# Reshaping a minibinder for RecX, swap by swap

The target is the regulatory protein RecX from Nitrosomonadales.

Target sequence: MRMNQALQNNTDKNIVLLKKRALYYLGKREYSRHELLQKIALFAESLEITRQQVDQTLSELEQKDWLSDKRFVDQFVFSKKKKFGLKKMEYELKMRGVDEIIIHDALNKIKSEEYDLAKNIWEKKFRNLPEGQDEKSKQIRFLQSRGIDSRLIHQILSGKVPE

Starting binder sequence: MTKEEAKEQLGDKLIYQLLTVTRAAQRFIDEIIENIEDAEERAERGGAEEELKKALKQIRKDFEQLKKNLPDAKAQGLKDLLDIFEKLEKQ

Here is the predicted structure of the unmutated complex.
């Protein structure tokens, strides 16, 4: 009884330390749940906190809205939308463990801007529409590497405005 | 609502606000940097004077440094707030 209670009290103190560590990271920027788990995993292991206890701690942070995949996605999209197309952002967010519903909700909000965002990425890199097949291939490869949809690439390089 | 529940709700709300209070500021800094980058590109394409191009580059670097410093200040403020609440709970 008393040994079990002493172990429980030490575990409770270590969970508080884990929460403080997680809040330290969240104070610097937004994180996805999955990315924050990765950030605190070694610290949790050093405190002998079980994976179940880590998950419970992260769920508590989510319940208080201190941790939010939705806010992480919103910040990610805001900072990346001028550099990458929707496909690349979707891929990157999936790799950070974000649920597809949250990702698609965020990307749908900027869907109507997709052509203009892609055109701006093109304009920052190139001055003129391509002359010749070599330049056209170069511009296509660049836009593809940014995750821009093939239909939009065609529209940009044709000079036509989508409707 | 008890005094203990009100104190905990206030603490949770302050932590939430501190975690999110700089999000708007960070977005504003990002927009400034992007607008300066756009101005740098237009100045380069338009053959602007070297003094203007140097000034734009320096201004961008200054805001990039501000962007770099803000997260640490936010994290320190959060740590200080948590330390204060722990002391008050021991009273």
């Amino acid at each position: 009884m008393r040994m079990n209670q002493a172990l429980q009290n030490n575990t409770d103190k270590n969970i508080v330390l884990l929460k403080k560590r997680a809040l330290y990271y969240l104070g610097k920027r937004e994180y996805s749940r999955h990315e924050l788990l990765q950030k605190i995993a070694l610290f949790a292991e050093s405190l002998e906190i079980t994976r179940q206890q880590v998950d419970q701690t992260l769920s508590e942070l989510e319940q208080k809205d201190w941790l939010s995949d939705k806010r992480f996605v919103d910040q990610f999209v805001f900072s990346k939308k001028k550099k990458f197309g929707l496909k690349k952002m979707e891929y990157e967010l999936k790799m950070r463990g974000v649920d597809e519903i949250i990702i698609h909700d965020a990307l749908n909000k900027i869907k109507s801007e997709e052509y203009d965002l892609a055109k701006n990425i093109w304009e920052k890199k190139f001055r003129n529409l391509p002359e010749g097949q070599d330049e056209k291939s170069k511009q296509i490869r660049f836009l593809q590497s940014r995750g821009i949809d093939s239909r939009l690439i065609h529209q940009i390089l044709s000079g036509k405005v989508p409707e | 609502m008890t005094k203990e529940e009100a104190k905990e709700q206030l603490g949770d709300k302050l932590i939430y606000q501190l975690l999110t209070v700089t999000r708007a500021a960070q977005r504003f800094i990002d927009e400034i940097i992007e607008n300066i980058e756009d101005a740098e590109e237009r100045a380069e394409r338009g053959g602007a004077e070297e003094e203007l191009k140097k000034a734009l580059k320096q201004i961008r670097k200054d805001f990039e440094q501000l962007k770099k410093n803000l997260p640490d200040a936010k994290a320190q403020g959060l740590k200080d707030l948590l330390d204060i609440f722990e002391k008050l709970e021991k009273q």

All structures and binding effects here are model predictions, so experiments might show something different.

## Trial 1: Positions 15 and 71

Does swapping the binder's I to F at position 15 and P to D at position 71 improve binding?

Prediction: No, it makes binding worse.

The first helix gains an aromatic ring and the second gains a negative charge. Neither version can be placed reliably on RecX, so contacts cannot explain the drop. The starting sequence remains the working design.

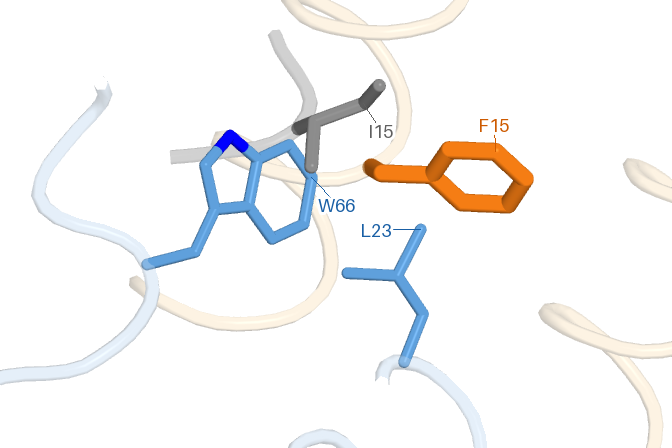
The I to F swap at position 15, with the old side chain in gray, the new one in orange and target L23 and W66 in blue. Throughout, dashed lines are the polar contacts of just the one model drawn; the text follows the consensus of the predictions, so the two can differ.

## Trial 2: Positions 34 and 45

How does binding shift, if at all, with E to S at position 34 and R to L at position 45?

Prediction: It doesn't shift appreciably.

Two charged side chains on the first helix give way to a small polar one and a hydrophobic one. The binder's placement stays uncertain, and neither swap is kept.

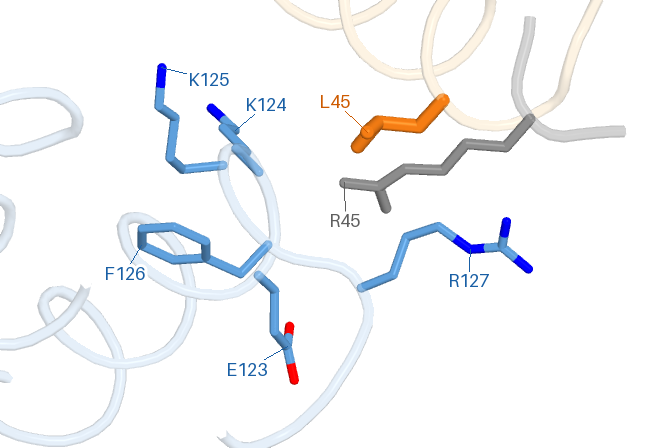
The R to L swap at position 45, with target residues E123 through R127.

## Trial 3: Position 41

Is E to D at position 41 an improvement?

Prediction: No; binding is neither better nor worse.

This shortens a first-helix side chain by one carbon while preserving its charge. There are no dependable contacts to compare, and the working design keeps E41.

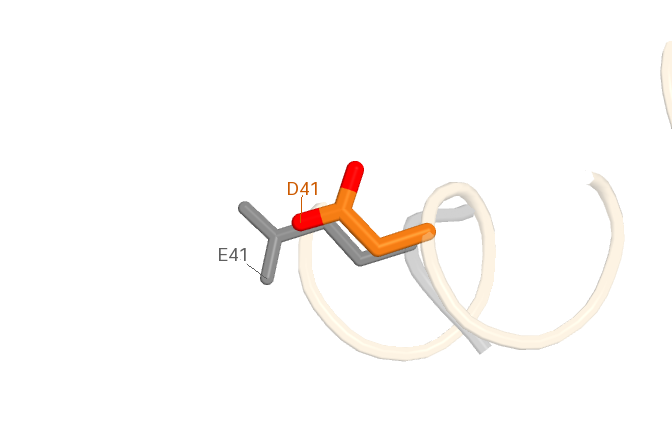
The E to D swap at position 41, with the old binder overlaid on the new pose and no target residue close enough to draw.

## Trial 4: Position 59

What is the binding outcome of I to L at position 59?

Prediction: Essentially unchanged binding.

This second-helix swap moves a branch within a hydrophobic side chain of the same size. How the binder sits on RecX is still unresolved, and I59 stays.

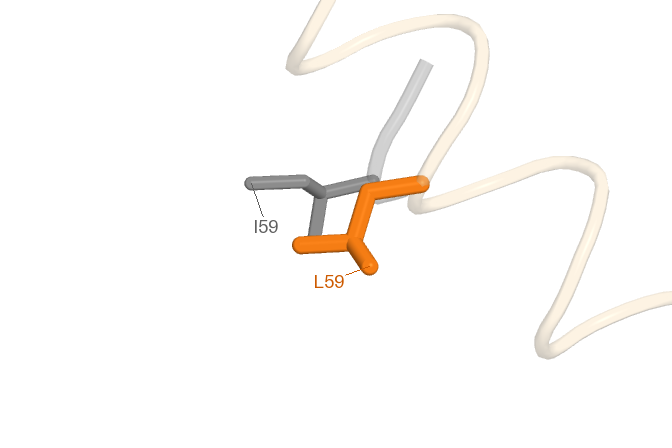
The I to L swap at position 59, with no target residue near enough to show.

## Trial 5: Positions 34 and 45

With E to D at position 34 and R to E at position 45, does the binder hold on as well as before?

Prediction: Yes, about as well.

One acid gets shorter and a positive charge turns negative, leaving the first helix more acidic. No clear binding arrangement emerges, and the swaps are set aside.

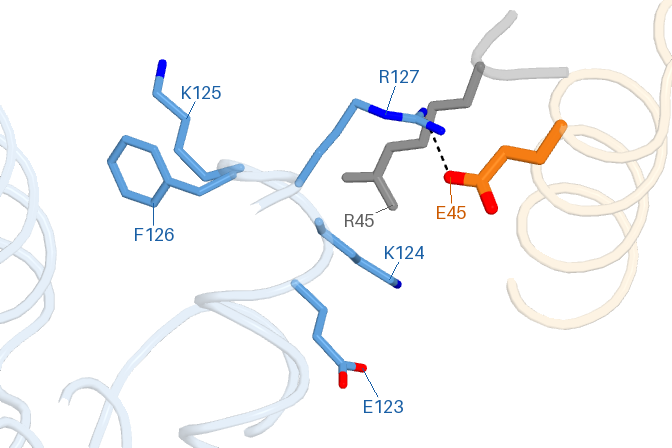
The R to E swap at position 45, with target residues E123 through R127.

## Trial 6: Positions 44 and 75

Is the binder likely to gain or lose affinity with E to D at position 44 and A to Y at position 75?

Prediction: Likely to lose affinity.

An acid on the first helix shrinks, while a methyl group on the second becomes a bulky aromatic side chain. Without a trustworthy model of either complex, the loss cannot be traced to one swap. Both are dropped.

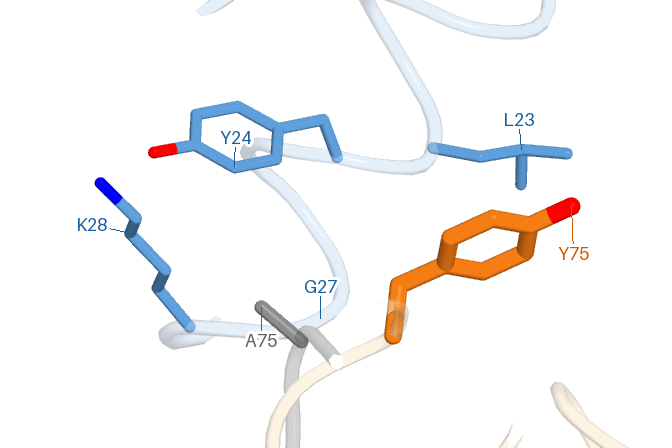
The A to Y swap at position 75, with target L23, Y24, G27 and K28.

## Trial 7: Position 12

Does D to M at position 12 improve binding?

Prediction: No, it weakens binding.

A short acid on the first helix becomes a flexible hydrophobic side chain. The charge may be useful here, though neither structure is certain enough to show how. The working design is still the starting sequence.

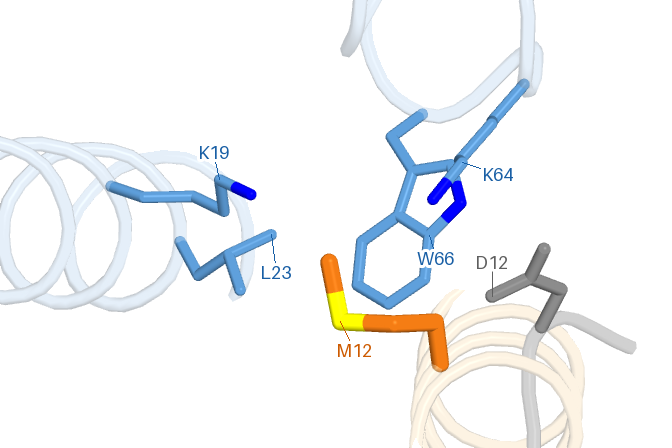
The D to M swap at position 12, with target K19, L23, K64 and W66.

## Trial 8: Positions 34 and 71

How does binding shift, if at all, with E to S at position 34 and P to K at position 71?

Prediction: It shifts upward.

For the first time, the binder takes up a well-defined position. Its S34, on the first helix, hydrogen bonds to target K82, while its K71, on the second, brushes target K28.

Replacing proline may also steady the second helix, since proline lacks the backbone hydrogen that helices use for bonding. The same serine swap made little difference with another partner in trial 2, but neither change has been tested alone. Both enter the working design.

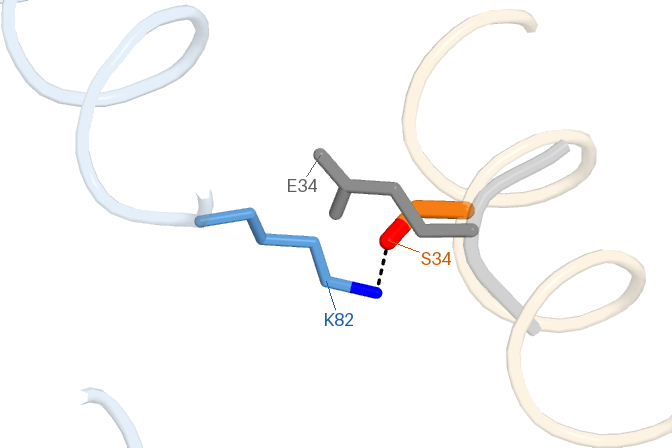
The E to S swap at position 34 beside target K82, with the old binder overlaid on the new pose.

## Trial 9: Position 20

Does T to S at position 20 represent an improvement?

Prediction: No, a regression.

Binder T20, on the first helix, makes glancing contact with target R71. Serine keeps the hydroxyl but loses a methyl group, and the binder's placement becomes uncertain. The methyl may help local packing, though so light a contact hardly explains the result. T20 stays.

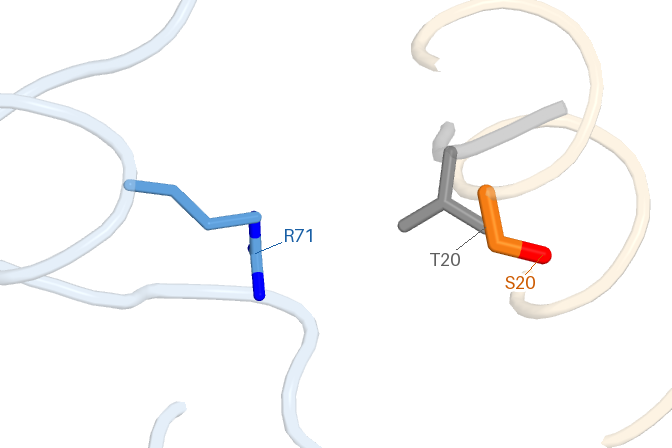
The T to S swap at position 20, with target R71.

## Trial 10: Positions 12 and 16

What happens to binding with D to M at position 12 and Y to F at position 16?

Prediction: Severely impaired binding.

In the working design's first helix, D12 lies against target K64 and W66, forming a salt bridge with the former and a backbone hydrogen bond with the latter. Binder Y16 rests against target D65 and W66.

The variant gives up the acid and the tyrosine hydroxyl, and no longer docks convincingly. Losing the salt bridge is a plausible cause, consistent with trial 7, but the hydroxyl may matter too. Neither swap is kept.

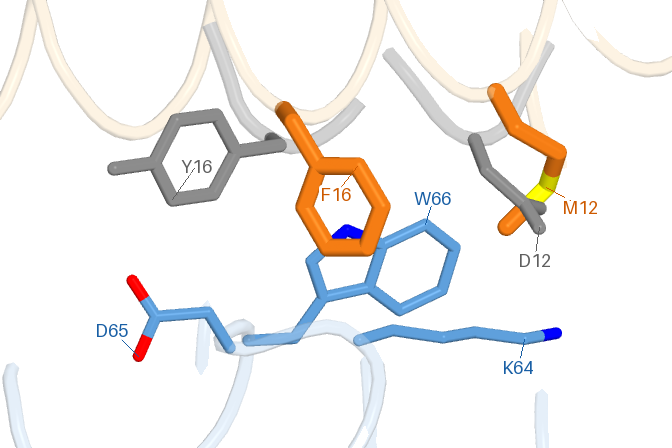
The swaps D to M at position 12 and Y to F at position 16, with target K64, D65 and W66.

## Trial 11: Positions 27 and 86

With R to P at position 27 and E to K at position 86, does the binder hold on as well as before?

Prediction: No, it holds on far less well.

Binder R27 lies against target F78, and binder E86 forms a salt bridge with target K20. After the swaps, no reliable interface remains. Proline could disrupt the first helix, and lysine on the second could repel target K20. Either might account for the loss, and both are discarded.

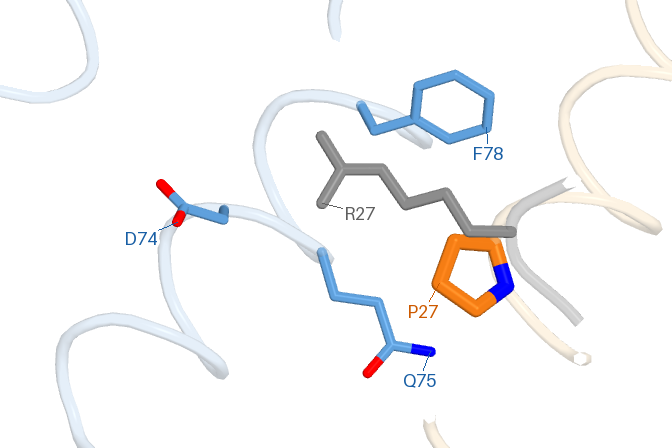
The R to P swap at position 27, with target D74, Q75 and F78.

## Trial 12: Positions 19 and 78

Is affinity likely to rise or fall with L to K at position 19 and L to Q at position 78?

Prediction: Likely to fall sharply.

On the binder's first helix, L19 nestles against target L26 and W66. On its second, L78 grazes target L23 and G27. With charged and polar replacements, the complex becomes poorly defined. This largely hydrophobic patch probably offers little to compensate for stripping water from such groups. Both leucines stay.

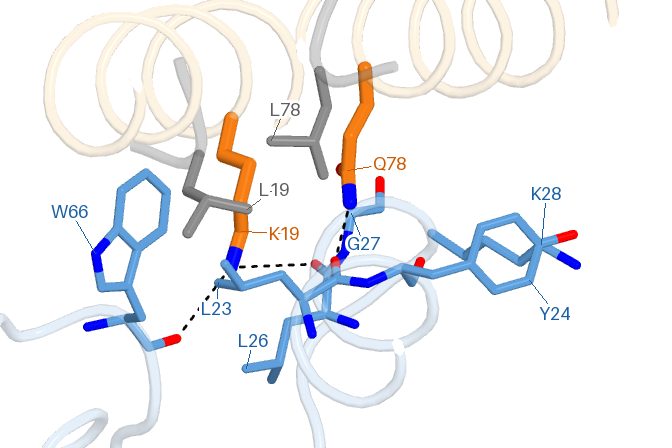
The swaps L to K at position 19 and L to Q at position 78, with target residues including L23, L26, G27 and W66.

## Trial 13: Positions 31 and 86

Does pairing E to M at position 31 with E to L at position 86 improve binding?

Prediction: No, it makes binding worse.

Binder E31, on the first helix, sits against target F78, while binder E86 pairs with target K20. The variant's contacts are uncertain, but leucine cannot form that salt bridge. As in trial 11, this suggests a role for the acid at 86, although a second swap again clouds the comparison. The working design is unchanged.

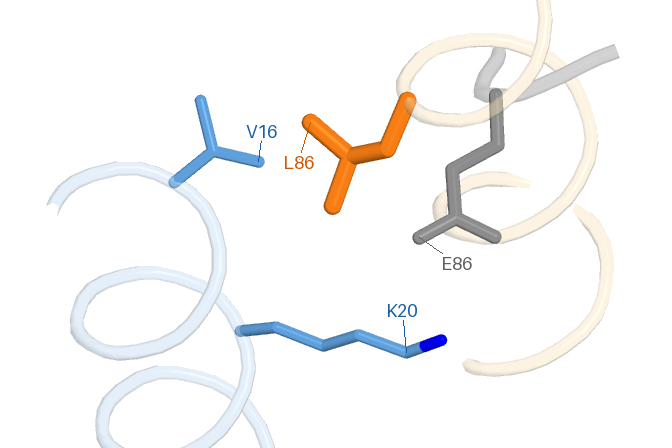
The E to L swap at position 86, with target V16 and K20.

## Trial 14: Positions 74 and 75

How does binding shift, if at all, with K to R at position 74 and A to M at position 75?

Prediction: It shifts strongly upward.

On the binder's second helix, A75 has no consistent target contact, whereas M75 reaches target Y24, G27 and K28. Binder R74 keeps the lysine's contact with target G27 and adds a hydrogen bond to its backbone. Glycine leaves the backbone exposed, and flexible methionine may fit around it more easily than the tyrosine of trial 6, though that trial had a different background and partner swap.

Elsewhere, binder R23 gains hydrogen bonds to the backbone of target L26 and G27, meets target R29 and is no longer close to the like charge of target R71. Binder D30 loses contact with target F78, and binder D38 loses its salt bridge to target K82. The two swaps share the credit and join the working design.

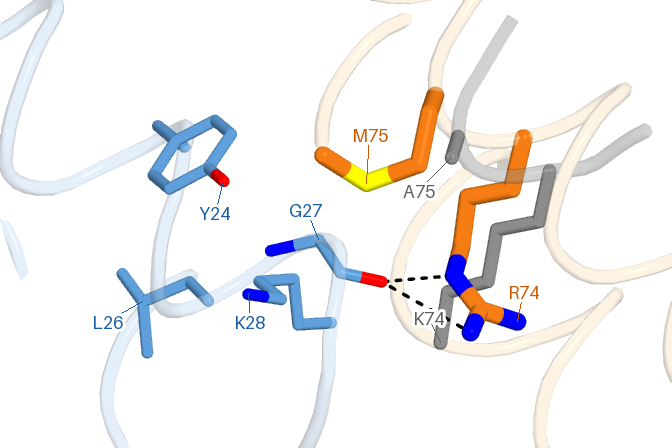
The swaps K to R at position 74 and A to M at position 75, with target Y24, L26, G27 and K28.

## Trial 15: Position 31

Is E to R at position 31 an improvement?

Prediction: Yes, a large improvement.

Binder E31 only skims target F78 in the working design, while R31 settles against it. Arginine's long chain and flat, positive tip generally suit an aromatic ring better than an acid does, which may explain the gain.

Other contacts adjust too. Binder R23 gains a hydrogen bond to the backbone of target W66 but again approaches target R71, and binder S34 adds a backbone hydrogen bond with target K82. Binder D12 loses its backbone hydrogen bond with target W66, and binder L19 and T20 lose their packing with target L26 and R71, respectively. R31 is carried forward.

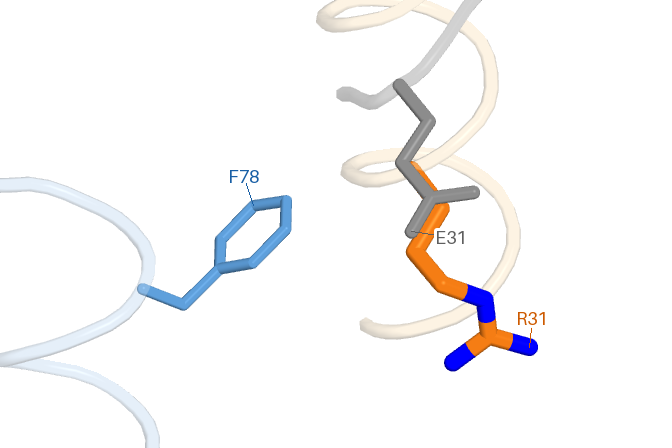
The E to R swap at position 31, with target F78.

## Trial 16: Positions 74 and 78

What is the binding outcome of R to Q at position 74 with L to F at position 78?

Prediction: Greatly impaired binding.

Binder R74 touches target G27 and hydrogen bonds to its backbone, whereas Q74 makes no lasting contact. Binder F78 keeps the leucine's contact with target L23 and also reaches target G27. The lost hydrogen bond, an awkward fit for the larger ring, or both could be responsible. Neither swap is kept.

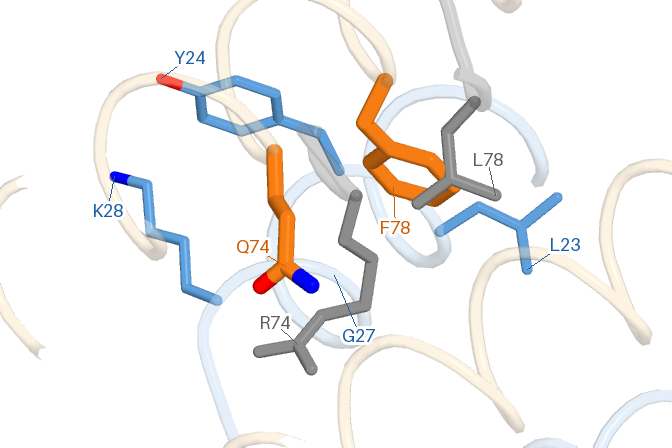
The swaps R to Q at position 74 and L to F at position 78, with target L23, Y24, G27 and K28.

## Trial 17: Positions 26 and 74

With Q to E at position 26 and R to K at position 74, does the binder hold on as well as before?

Prediction: No, its hold is much weaker.

On the binder's first helix, E26 loses the faint contact that Q26 makes with target Q75. Binder K74 preserves both the packing and the hydrogen bond at target G27. Binder D30 even regains target F78, and binder K71 adds a hydrogen bond to the backbone of target K28.

These contacts do not explain so large a drop. The new negative charge or the loss of arginine's broad tip might be costly, and both swaps are dropped.

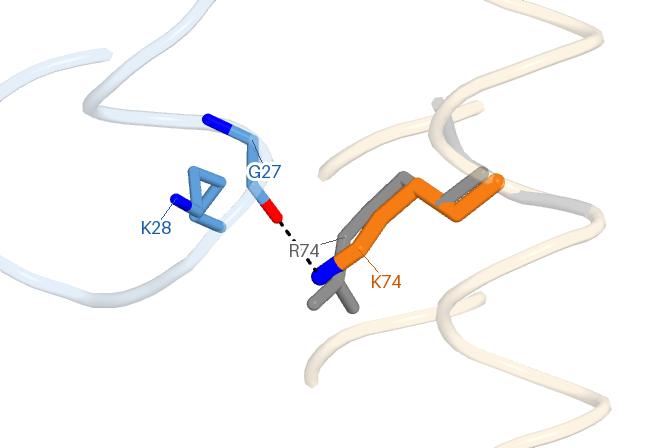
The R to K swap at position 74, with target G27 and K28.

## Trial 18: Positions 46 and 86

Is the binder likely to gain or lose affinity with G to A at position 46 and E to D at position 86?

Prediction: Likely neither; affinity probably holds.

Position 46, on the first helix, has no persistent target contact as either residue. Binder D86 keeps the salt bridge that E86 makes with target K20, suggesting that charge matters more than length here. The working design stays as it is.

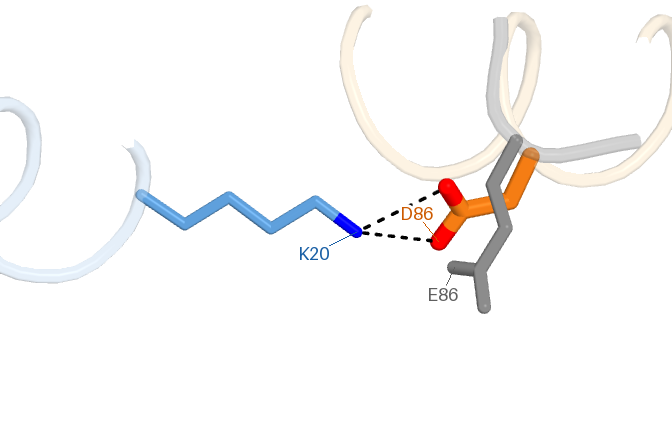
The E to D swap at position 86, with target K20.

## What RecX wants from a binder

The best design is the one from trial 15. It carries E to R at position 31, E to S at position 34, P to K at position 71, K to R at position 74 and A to M at position 75. It is predicted to bind far better than the start, with a confidently modelled interface.

Final binder sequence: MTKEEAKEQLGDKLIYQLLTVTRAAQRFIDRIISNIEDAEERAERGGAEEELKKALKQIRKDFEQLKKNLKDARMQGLKDLLDIFEKLEKQ

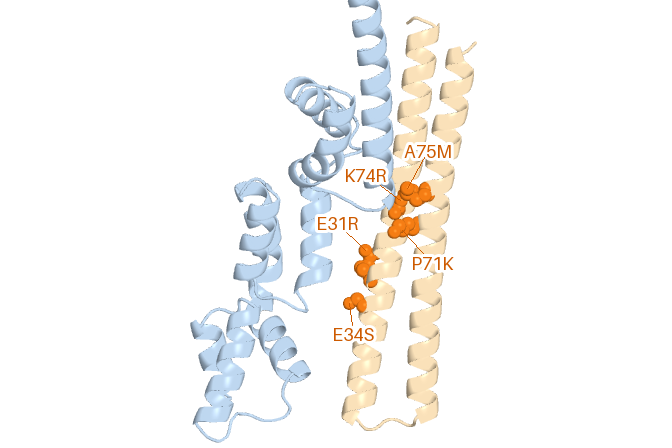
The final complex, with RecX in pale blue, the binder in pale orange and side chains that differ from the start as orange spheres.

The predictions favor a hydrophobic center built from both helices. Binder I15, Y16 and L19 gather around target W66, binder L78 and L82 cover target L23, and the flexible binder M75 spans target Y24, G27 and K28.

Around that center, they favor arginine at 31 against target F78, and probably at 74 against the backbone of target G27. Binder R23 also hydrogen bonds to the target backbone and pairs with target E30, though no trial varies it. Serine at 34, bonding to target K82, and lysine at 71, against target K28, are favored as a pair. Acids suit the target's lysines: binder D12 meets K64, the untested binder D38 meets K82, and either E or D at binder position 86 meets K20.

The predictions argue against removing the acid at 12 or trimming T20 to serine. With less certainty, because the swaps come in pairs, they also disfavor polar side chains at 19 and 78, an aromatic ring at 78, proline at 27, an acid at 26, replacing R74 and losing the negative charge at 86.